Engineer: The target is putative dehydrogenase/reductase SDR family member 11-like, from Aspidochirotida: MHRWVGRVAMVTGAANGIGAATAKMLVDNGMKVAAVNWMKDFKACEDLADNLNKGQAERRLLPILCDISKEDQVLSMFKQIRAEFGRLDVCVNSAGVGPVGGDLIEGNTESWKLILDVNVIGLSLCTREAIRLMRERTDNSGYVIHIGSYCGHRIPNNHQLHFYAASKHAVKVLTEGLRRELRAINSNIRISSISPGAVDTQFGSDIITDLRTRPSLSSEDVADQVLHCLKQPQHVQVSQGKPILVDDQWSLVVSRH

The starting nanobody, numbered sequentially, is: QVQLQESGGGLVQPGGSLRLSCAASGFTFSKFDMYWVRQAPEKGLEWVSTIKYDDGKTYYKDSVKGRFTVSRDNAKNTLYLQMNSLKPEDAAQYYCATDSPYVPGPVHYRGQGTQVTVSS

Folding the sequences together gives this model.
């Protein structure tokens, strides 16, 4: 992590869960972080900033209010990152919306639109602008990390998750597409996807009503996978990380029968 | 259709007061958290205040705490922001906002805003 000290990251969905754990881990490892979230739970994002900036000579964490599904707000957010930190080195796309109303036969159109607008369009807007800012440097370096889901690799049994799973499969395709485009321009920017199994977060609780009664990963377990990607030497790129519990029986289970 | 209409902005001297209103329609207002956000020229959006629908708890950005008071009237479907001891840094376009009535997730709707100008 020594080469990342003083470098700048952004984390979407930073108010709680995986995003908050990742933002904290990055600050603890010497990075400056733009912690991006929308209005719900934004106080938690400001509280995280207050805690991590306490006693520091320079700002370590900048909370930014942004609806990532809105291009004008994403553009404004990147102006703020440039003004505060002058650069961007790491983009962690952790923001997402839950799957409720994602079934197909009885599905709700506004739910489908919101799932795609945040999980796919918002992720893509943040990624495009992050890469534009990274490419302004002559070293053409950087790292984009998508927080996916096991739902991007398997179709869950819960019908309400079908459209959400479609959005996470789209992220998988876009990850490989971006990797190919970066190769075509001889870029040193890296791209990884981390696709966790069940994680104990408010997001997980909203998706599956009995998730609170089953073993699950911690947000810190997922943040450690982000750390692992960053620790790799520049010539090494982790393509995919799929963290699960040792005894997970349903995130990857379909291979059993 | 969700609709939010802000009003009550204007020109005020430093130390002055304004009361903003937000008329809401197209959803069950009493079942949703409400927010105030603001945007100054050439700056990003800034969260100002939250009022919870269930317990009525209020939350404020530290720079406005003690000066601003958010409230709601569920019978009138109206959100309010009382702004006292106004400072030049409070000058901005002020928006009310709410969560999506269709899915759990990010706040989806805001109004067109009302301008607050603070000049000496």
């Amino acid at each position: 992590m020594h080469r990342w000290v003083g470098r700048v990251a952004m984390v979407t969905g930073a108010a709680n869960g995986i995003g908050a754990a990742t933002a904290k881990m990055l600050v603890d490892n010497g990075m400056k972080v733009a912690a991006v979230n929308w209005m719900k739970d934004f106080k938690a994002c400001e509280d995280l900033a207050d805690n991590l900036n306490k006693g520091q000579a320079e700002r370590r964490l900048l909370p930014i209010l942004c609806d990532i599904s809105k291009e004008d707000q994403v553009l404004s957010m990147f102006k703020q990152i440039r003004a505060e930190f002058g650069r961007l080195d790491v983009c962690v796309n952790s923001a997402g919306v839950g799957p409720v109303g994602g079934d197909l036969i009885e599905g709700n159109t506004e739910s489908w639109k919101l799932i795609l607008d945040v999980n796919v369009i918002g992720l893509s807007l943040c990624t495009r602008e992050a890469i534009r800012l990274m490419r302004e440097r002559t070293d053409n370096s950087g790292y984009v990390i998508h927080i996916g889901s096991y739902c991007g690799h398997r179709i869950p049994n819960n019908h309400q998750l079908h459209f959400y799973a479609a959005s996470k499969h789209a992220v998988k395709v876009l990850t490989e597409g971006l990797r190919r485009e970066l190769r075509a321009i001889n870029s040193n920017i890296r791209i990884s996807s981390i696709s966790p199994g069940a994680v104990d977060t408010q997001f997980g609780s909203d998706i599956i009503t009995d998730l609170r009664t089953r073993p699950s990963l911690s947000s810190e377990d997922v943040a450690d996978q982000v750390l692992h990607c960053l620790k790799q030497p520049q010539h090494v790129q982790v393509s995919q990380g799929k963290p699960i519990l040792v005894d997970d029986q349903w995130s990857l289970v379909v291979s059993r029968h | 259709q969700v609709q939010l209409q802000e009003s009550g902005g204007g020109l005020v001297q430093p130390g002055g007061s304004l009361r903003l209103s937000c008329a809401a329609s197209g959803f069950t207002f009493s079942k949703f958290d409400m927010y105030w956000v603001r945007q100054a020229p050439e700056k990003g959006l800034e969260w100002v205040s939250t009022i919870k629908y269930d317990d009525g708890k209020t939350y404020y950005k530290d720079s406005v705490k003690g000066r601003f008071t958010v409230s709601r009237d569920n019978a009138k479907n109206t959100l309010y922001l009382q702004m006292n001891s106004l400072k030049p840094e409070d000058a901005a376009q002020y928006y009310c906002a709410t969560d999506s009535p269709y899915v759990p997730g990010p706040v989806h709707y805001r109004g067109q805003g009302t301008q607050v100008t603070v000049s000496s």

Analyst: All structures and binding effects here are computed, not measured.

Engineer: True or false: the Y35R variant would outperform the starting design.

Analyst: False, it is predicted to bind far worse. Tyr35 in CDR1 rests against target Met39 and Lys40, whereas arginine leaves the complex without a reliable pose. A positive charge beside Lys40 may be the trouble.

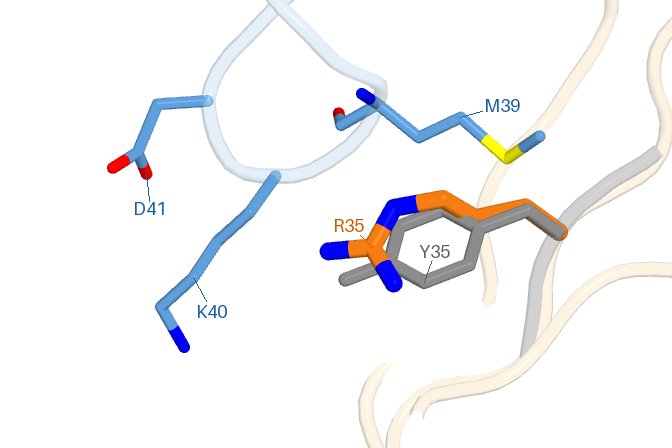
Y35R overlaid on the earlier pose, with the old side chain gray, the new one orange and target Met39, Lys40 and Asp41 blue. Each close-up shows one of several predicted models, with close polar atoms joined by dashes; the discussion ignores those that don't recur across predictions.

Engineer: Would T58I with P106I boost affinity?

Analyst: Yes, predicted affinity rises, making this the working design. Position 58 in CDR2 has no steady target contact either way. In CDR3, Ile106 keeps proline's contact with target Val97 but loses Trp38, while binder Tyr59 and Tyr102 gain target Lys43 and Asn108, respectively. Neither swap can be credited alone.

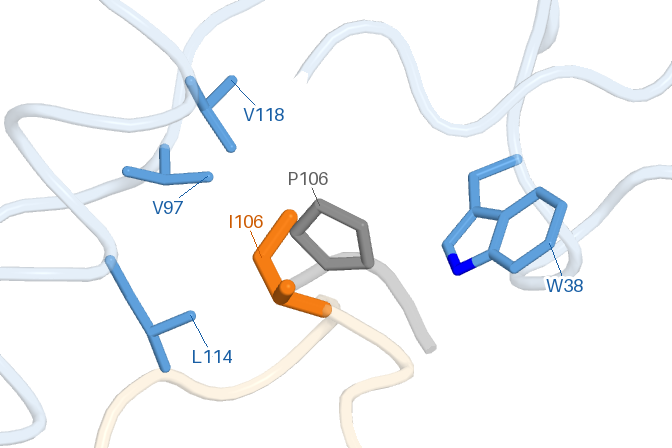
P106I with target Trp38, Val97, Leu114 and Val118.

Engineer: Might Y35H with Y102F bind more poorly?

Analyst: Yes, far poorer binding is expected. His35 keeps target Met39 but loses Lys40. In CDR3, Phe102 still lies against target Asn108, Glu110 and Ser111, but its backbone hydrogen bond to Ser111 is gone. Either swap could be responsible.

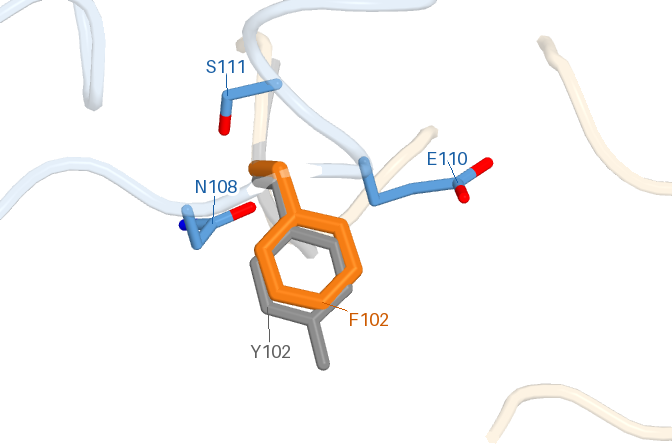
Y102F with target Asn108, Glu110 and Ser111.

Engineer: Is the Y35N variant tighter or looser than the working design?

Analyst: Neither, predicted affinity is about level, so Tyr35 stays. Asparagine keeps target Met39 and loses Lys40, while binder Ser100 and Tyr109 pick up target Glu110, perhaps compensating. An aromatic ring at 35 seems dispensable.

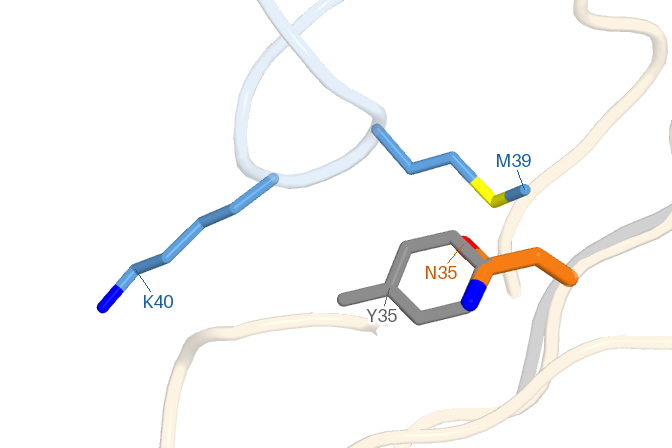
Y35N with target Met39 and Lys40.

Engineer: True or false: V107S with H108F would outperform the working design.

Analyst: False, it should bind far worse. Val107 in CDR3 nestles against target Trp38 and Met39, with a backbone hydrogen bond to Trp38, but serine only grazes Trp38. Phe108 trades histidine's hydrogen bond to target Glu110 and contact with Leu114 for Met39. Both losses plausibly matter.

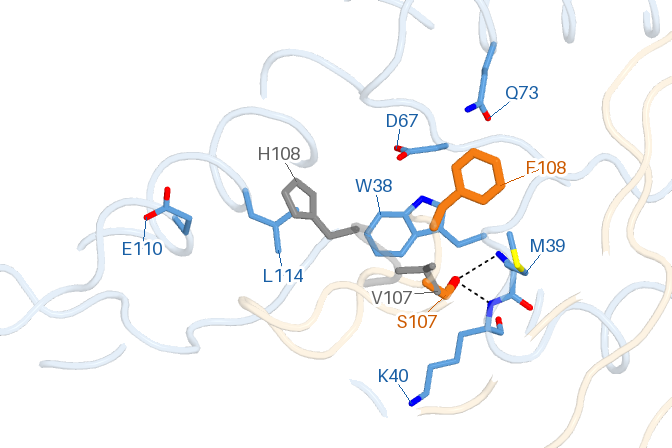
V107S and H108F with target residues including Trp38, Met39, Glu110 and Leu114.

Engineer: Would P104K raise affinity?

Analyst: Yes, modelled affinity goes up, and the swap is kept. Proline in CDR3 leans on target Val100, whereas lysine just brushes Asp206. Binder Leu45 also shifts from target Gln73 to Leu65. Charge attraction to Asp206 may help, though so light a contact is thin evidence.

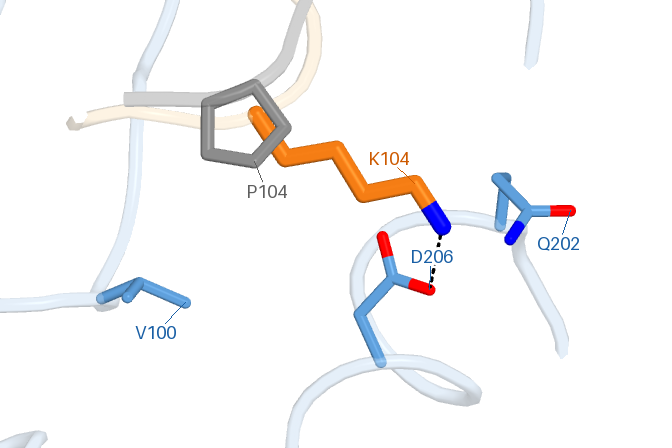
P104K with target Val100, Gln202 and Asp206.

Engineer: Might S100V with K104N weaken binding?

Analyst: Yes, much weaker binding is predicted. Ser100 and Lys104 lightly touch target Leu114 and Asp206, respectively. The swaps remove a hydroxyl and a positive charge from CDR3, but the variant cannot be placed reliably, so contacts offer no explanation.

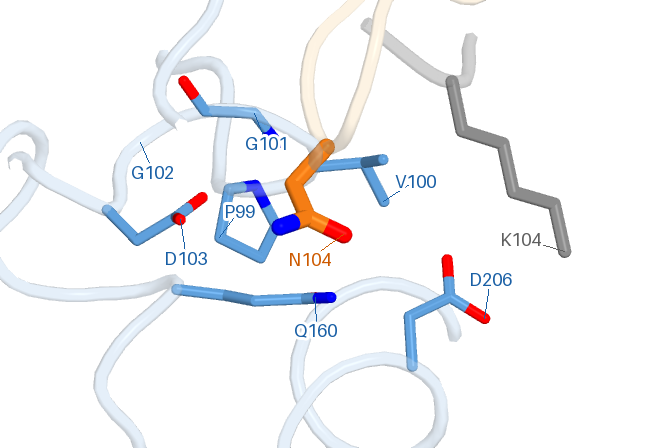
K104N overlaid on the earlier pose, with target residues including Val100 and Asp206.

Engineer: Tighter or looser with D33Q and Y59Q?

Analyst: Neither, binding should be similar, and neither swap is kept. Gln33 in CDR1 gives up aspartate's salt bridge to target Lys40, while Gln59 in CDR2 meets target Lys43 as tyrosine does. Binder Lys52 no longer sits near Lys40, so reduced repulsion may offset the loss.

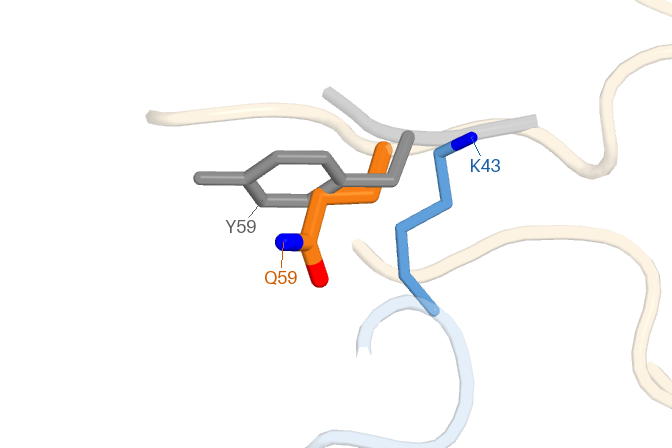
Y59Q with target Lys43.

Engineer: True or false: H108F alone would beat the working design.

Analyst: False, predicted binding is far worse. Histidine rests on target Leu114, while phenylalanine finds no steady partner. This spot near target Glu110 seems to suit a smaller, polar ring better than a purely hydrophobic one.

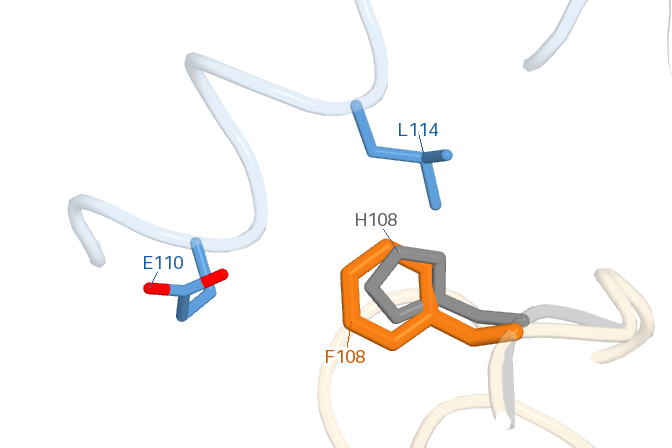
H108F with target Glu110 and Leu114.

Engineer: Would Y35W with G105S boost affinity?

Analyst: No, computed affinity goes down. Trp35 retains target Met39 and Lys40 and adds a hydrogen bond to the Met39 backbone. Ser105, like glycine, skims target Lys40, and also brushes Val97. Binder Tyr102 loses its backbone hydrogen bond to target Ser111, which may outweigh the gain.

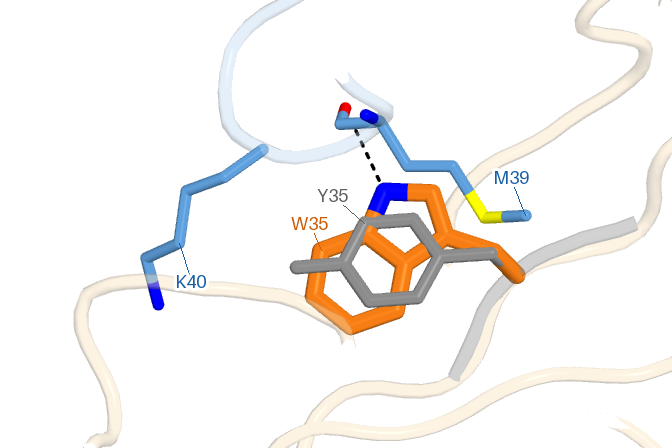
Y35W with target Met39 and Lys40.

Engineer: Might D33Q with Y59W bind more poorly?

Analyst: Yes, far poorer binding is expected. Gln33 again loses the salt bridge to target Lys40, and Trp59 still meets target Lys43. Since D33Q with Y59Q ties, tryptophan is the likely culprit, perhaps through bulk, though the contacts don't show why.

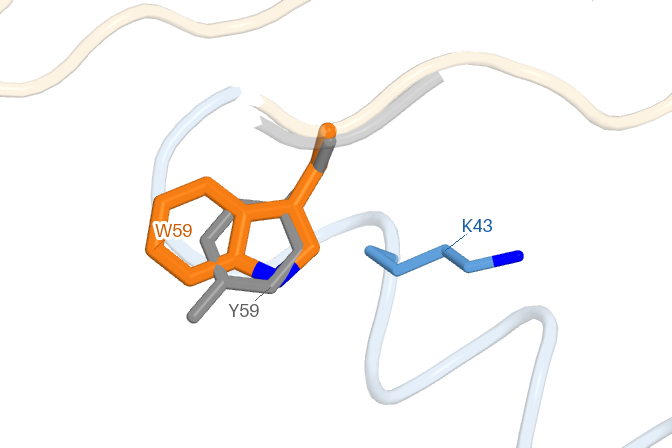
Y59W with target Lys43.

Engineer: Is the variant with S100D and H108Q tighter or looser?

Analyst: Much looser, by prediction. Asp100, like serine, only grazes target Leu114, and Gln108 loses most of histidine's contact there. Binder Tyr102 loses target Glu110 and its hydrogen bond to Ser111. An added acid near Glu110 could be repelled, but the swaps aren't separated.

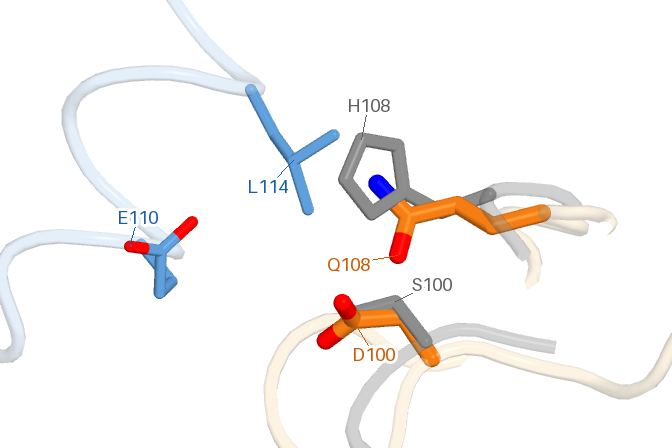
H108Q and S100D with target Glu110 and Leu114.

Engineer: True or false: Y59P with V107P would outperform the working design.

Analyst: True, it should bind better, and both swaps carry forward. Pro59 keeps target Lys43. Pro107 preserves valine's backbone hydrogen bond to target Trp38 and its fit against Trp38 and Met39, and adds Lys40. Binder Ser100 and His108 gain target Glu110. Proline may stiffen a favorable conformation at either position.

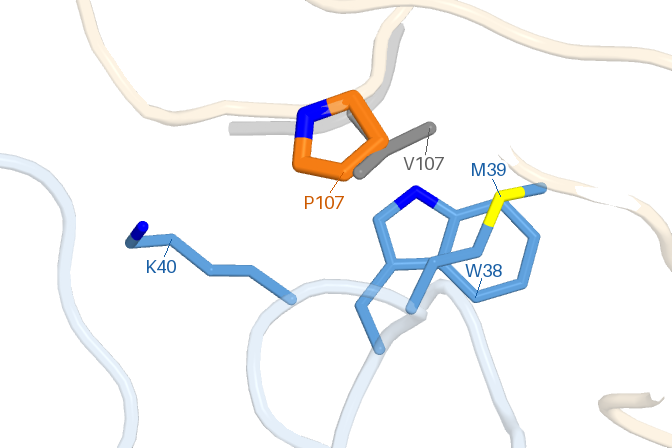
V107P with target Trp38, Met39 and Lys40.

Engineer: Would S100M with Y102F raise affinity?

Analyst: No, predicted affinity falls. Methionine loses serine's hydrogen bond to target Glu110 and finds no steady contact. Phe102 touches target Glu110 and Ser111 but loses Asn108 and the backbone hydrogen bond to Ser111. Binder His108 and Tyr109 also lose packing against Glu110, suggesting the whole patch loosens.

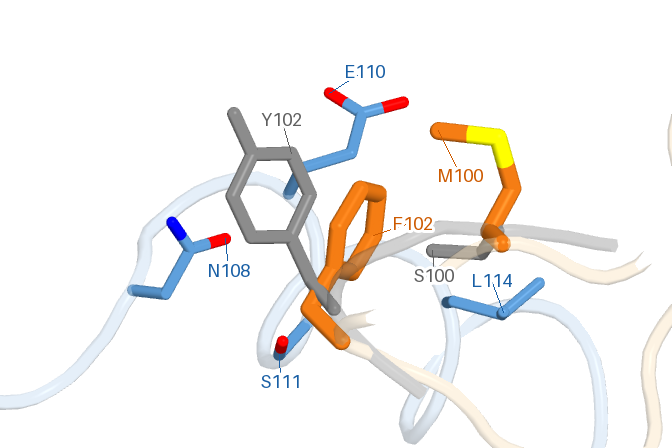
Y102F and S100M with target Asn108, Glu110, Ser111 and Leu114.

Engineer: Might Y102G bind more poorly?

Analyst: Yes, poorer binding is expected. Glycine keeps the backbone hydrogen bond to target Ser111 but has no ring to cover Asn108 and Glu110, and binder His108 loses Glu110 too. The backbone bond alone appears insufficient.

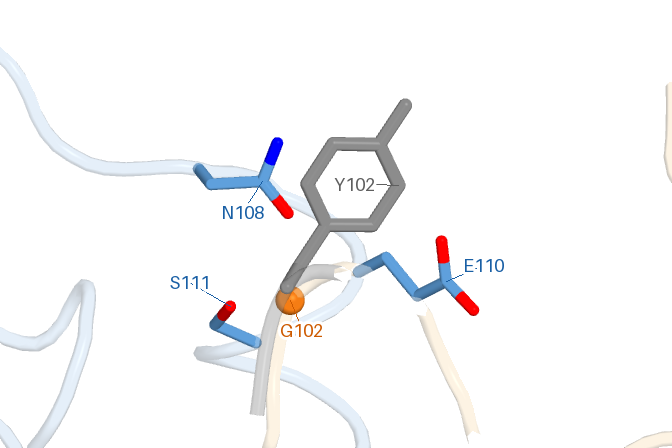
Y102G with target Asn108, Glu110 and Ser111.

Engineer: Tighter or looser with Y102W and G105L?

Analyst: Looser, as modelled. Trp102 covers target Asn108 and Glu110 but loses the Ser111 hydrogen bond, while Leu105 merely skims target Lys40 and Asp206. Binder Ser100, His108 and Tyr109 lose contacts with Glu110, apparently outweighing a regained salt bridge from binder Asp33 to Lys40.

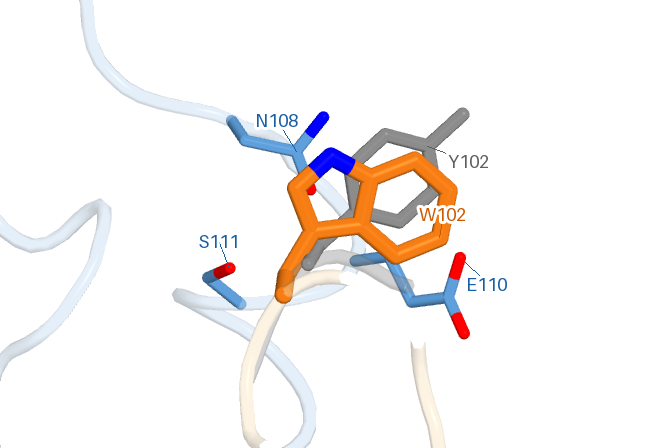
Y102W with target Asn108, Glu110 and Ser111.

Engineer: Which design is best overall?

Analyst: The one carrying T58I, Y59P, P104K, P106I and V107P. It is predicted to bind far better than the start, with a confidently modelled interface: QVQLQESGGGLVQPGGSLRLSCAASGFTFSKFDMYWVRQAPEKGLEWVSTIKYDDGKIPYKDSVKGRFTVSRDNAKNTLYLQMNSLKPEDAAQYYCATDSPYVKGIPHYRGQGTQVTVSS

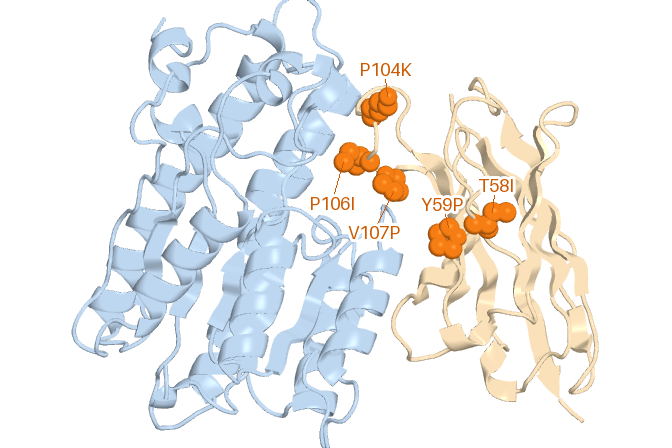
The final complex, with the target pale blue, the binder pale orange and side chains that differ from the start as orange spheres.

Engineer: What does this target want from a binder?

Analyst: The predictions favor hydrophobic cover for target Trp38, Met39, Phe42 and Leu65, supplied by binder Tyr35, Val37, Leu45, Trp47, Ala97 and Pro107, with Ile106 on target Val97. They also favor complementary charges: binder Lys61, Asp62 and Lys104 finish in salt bridges with target Glu46, Lys43 and Asp206, respectively, though only Lys104 is tested by a swap.

Around target Glu110, they favor side chains able to donate hydrogen bonds: a small Ser100 and the polar rings of Tyr102, His108 and Tyr109. The backbone hydrogen bonds to target Trp38 and Ser111 look worth preserving.

They disfavor arginine at binder position 35, glycine at 102, phenylalanine at 108 and probably tryptophan at 59. Paired swaps also caution against serine at 107, other aromatics at 102 and replacing Ser100 or Gly105.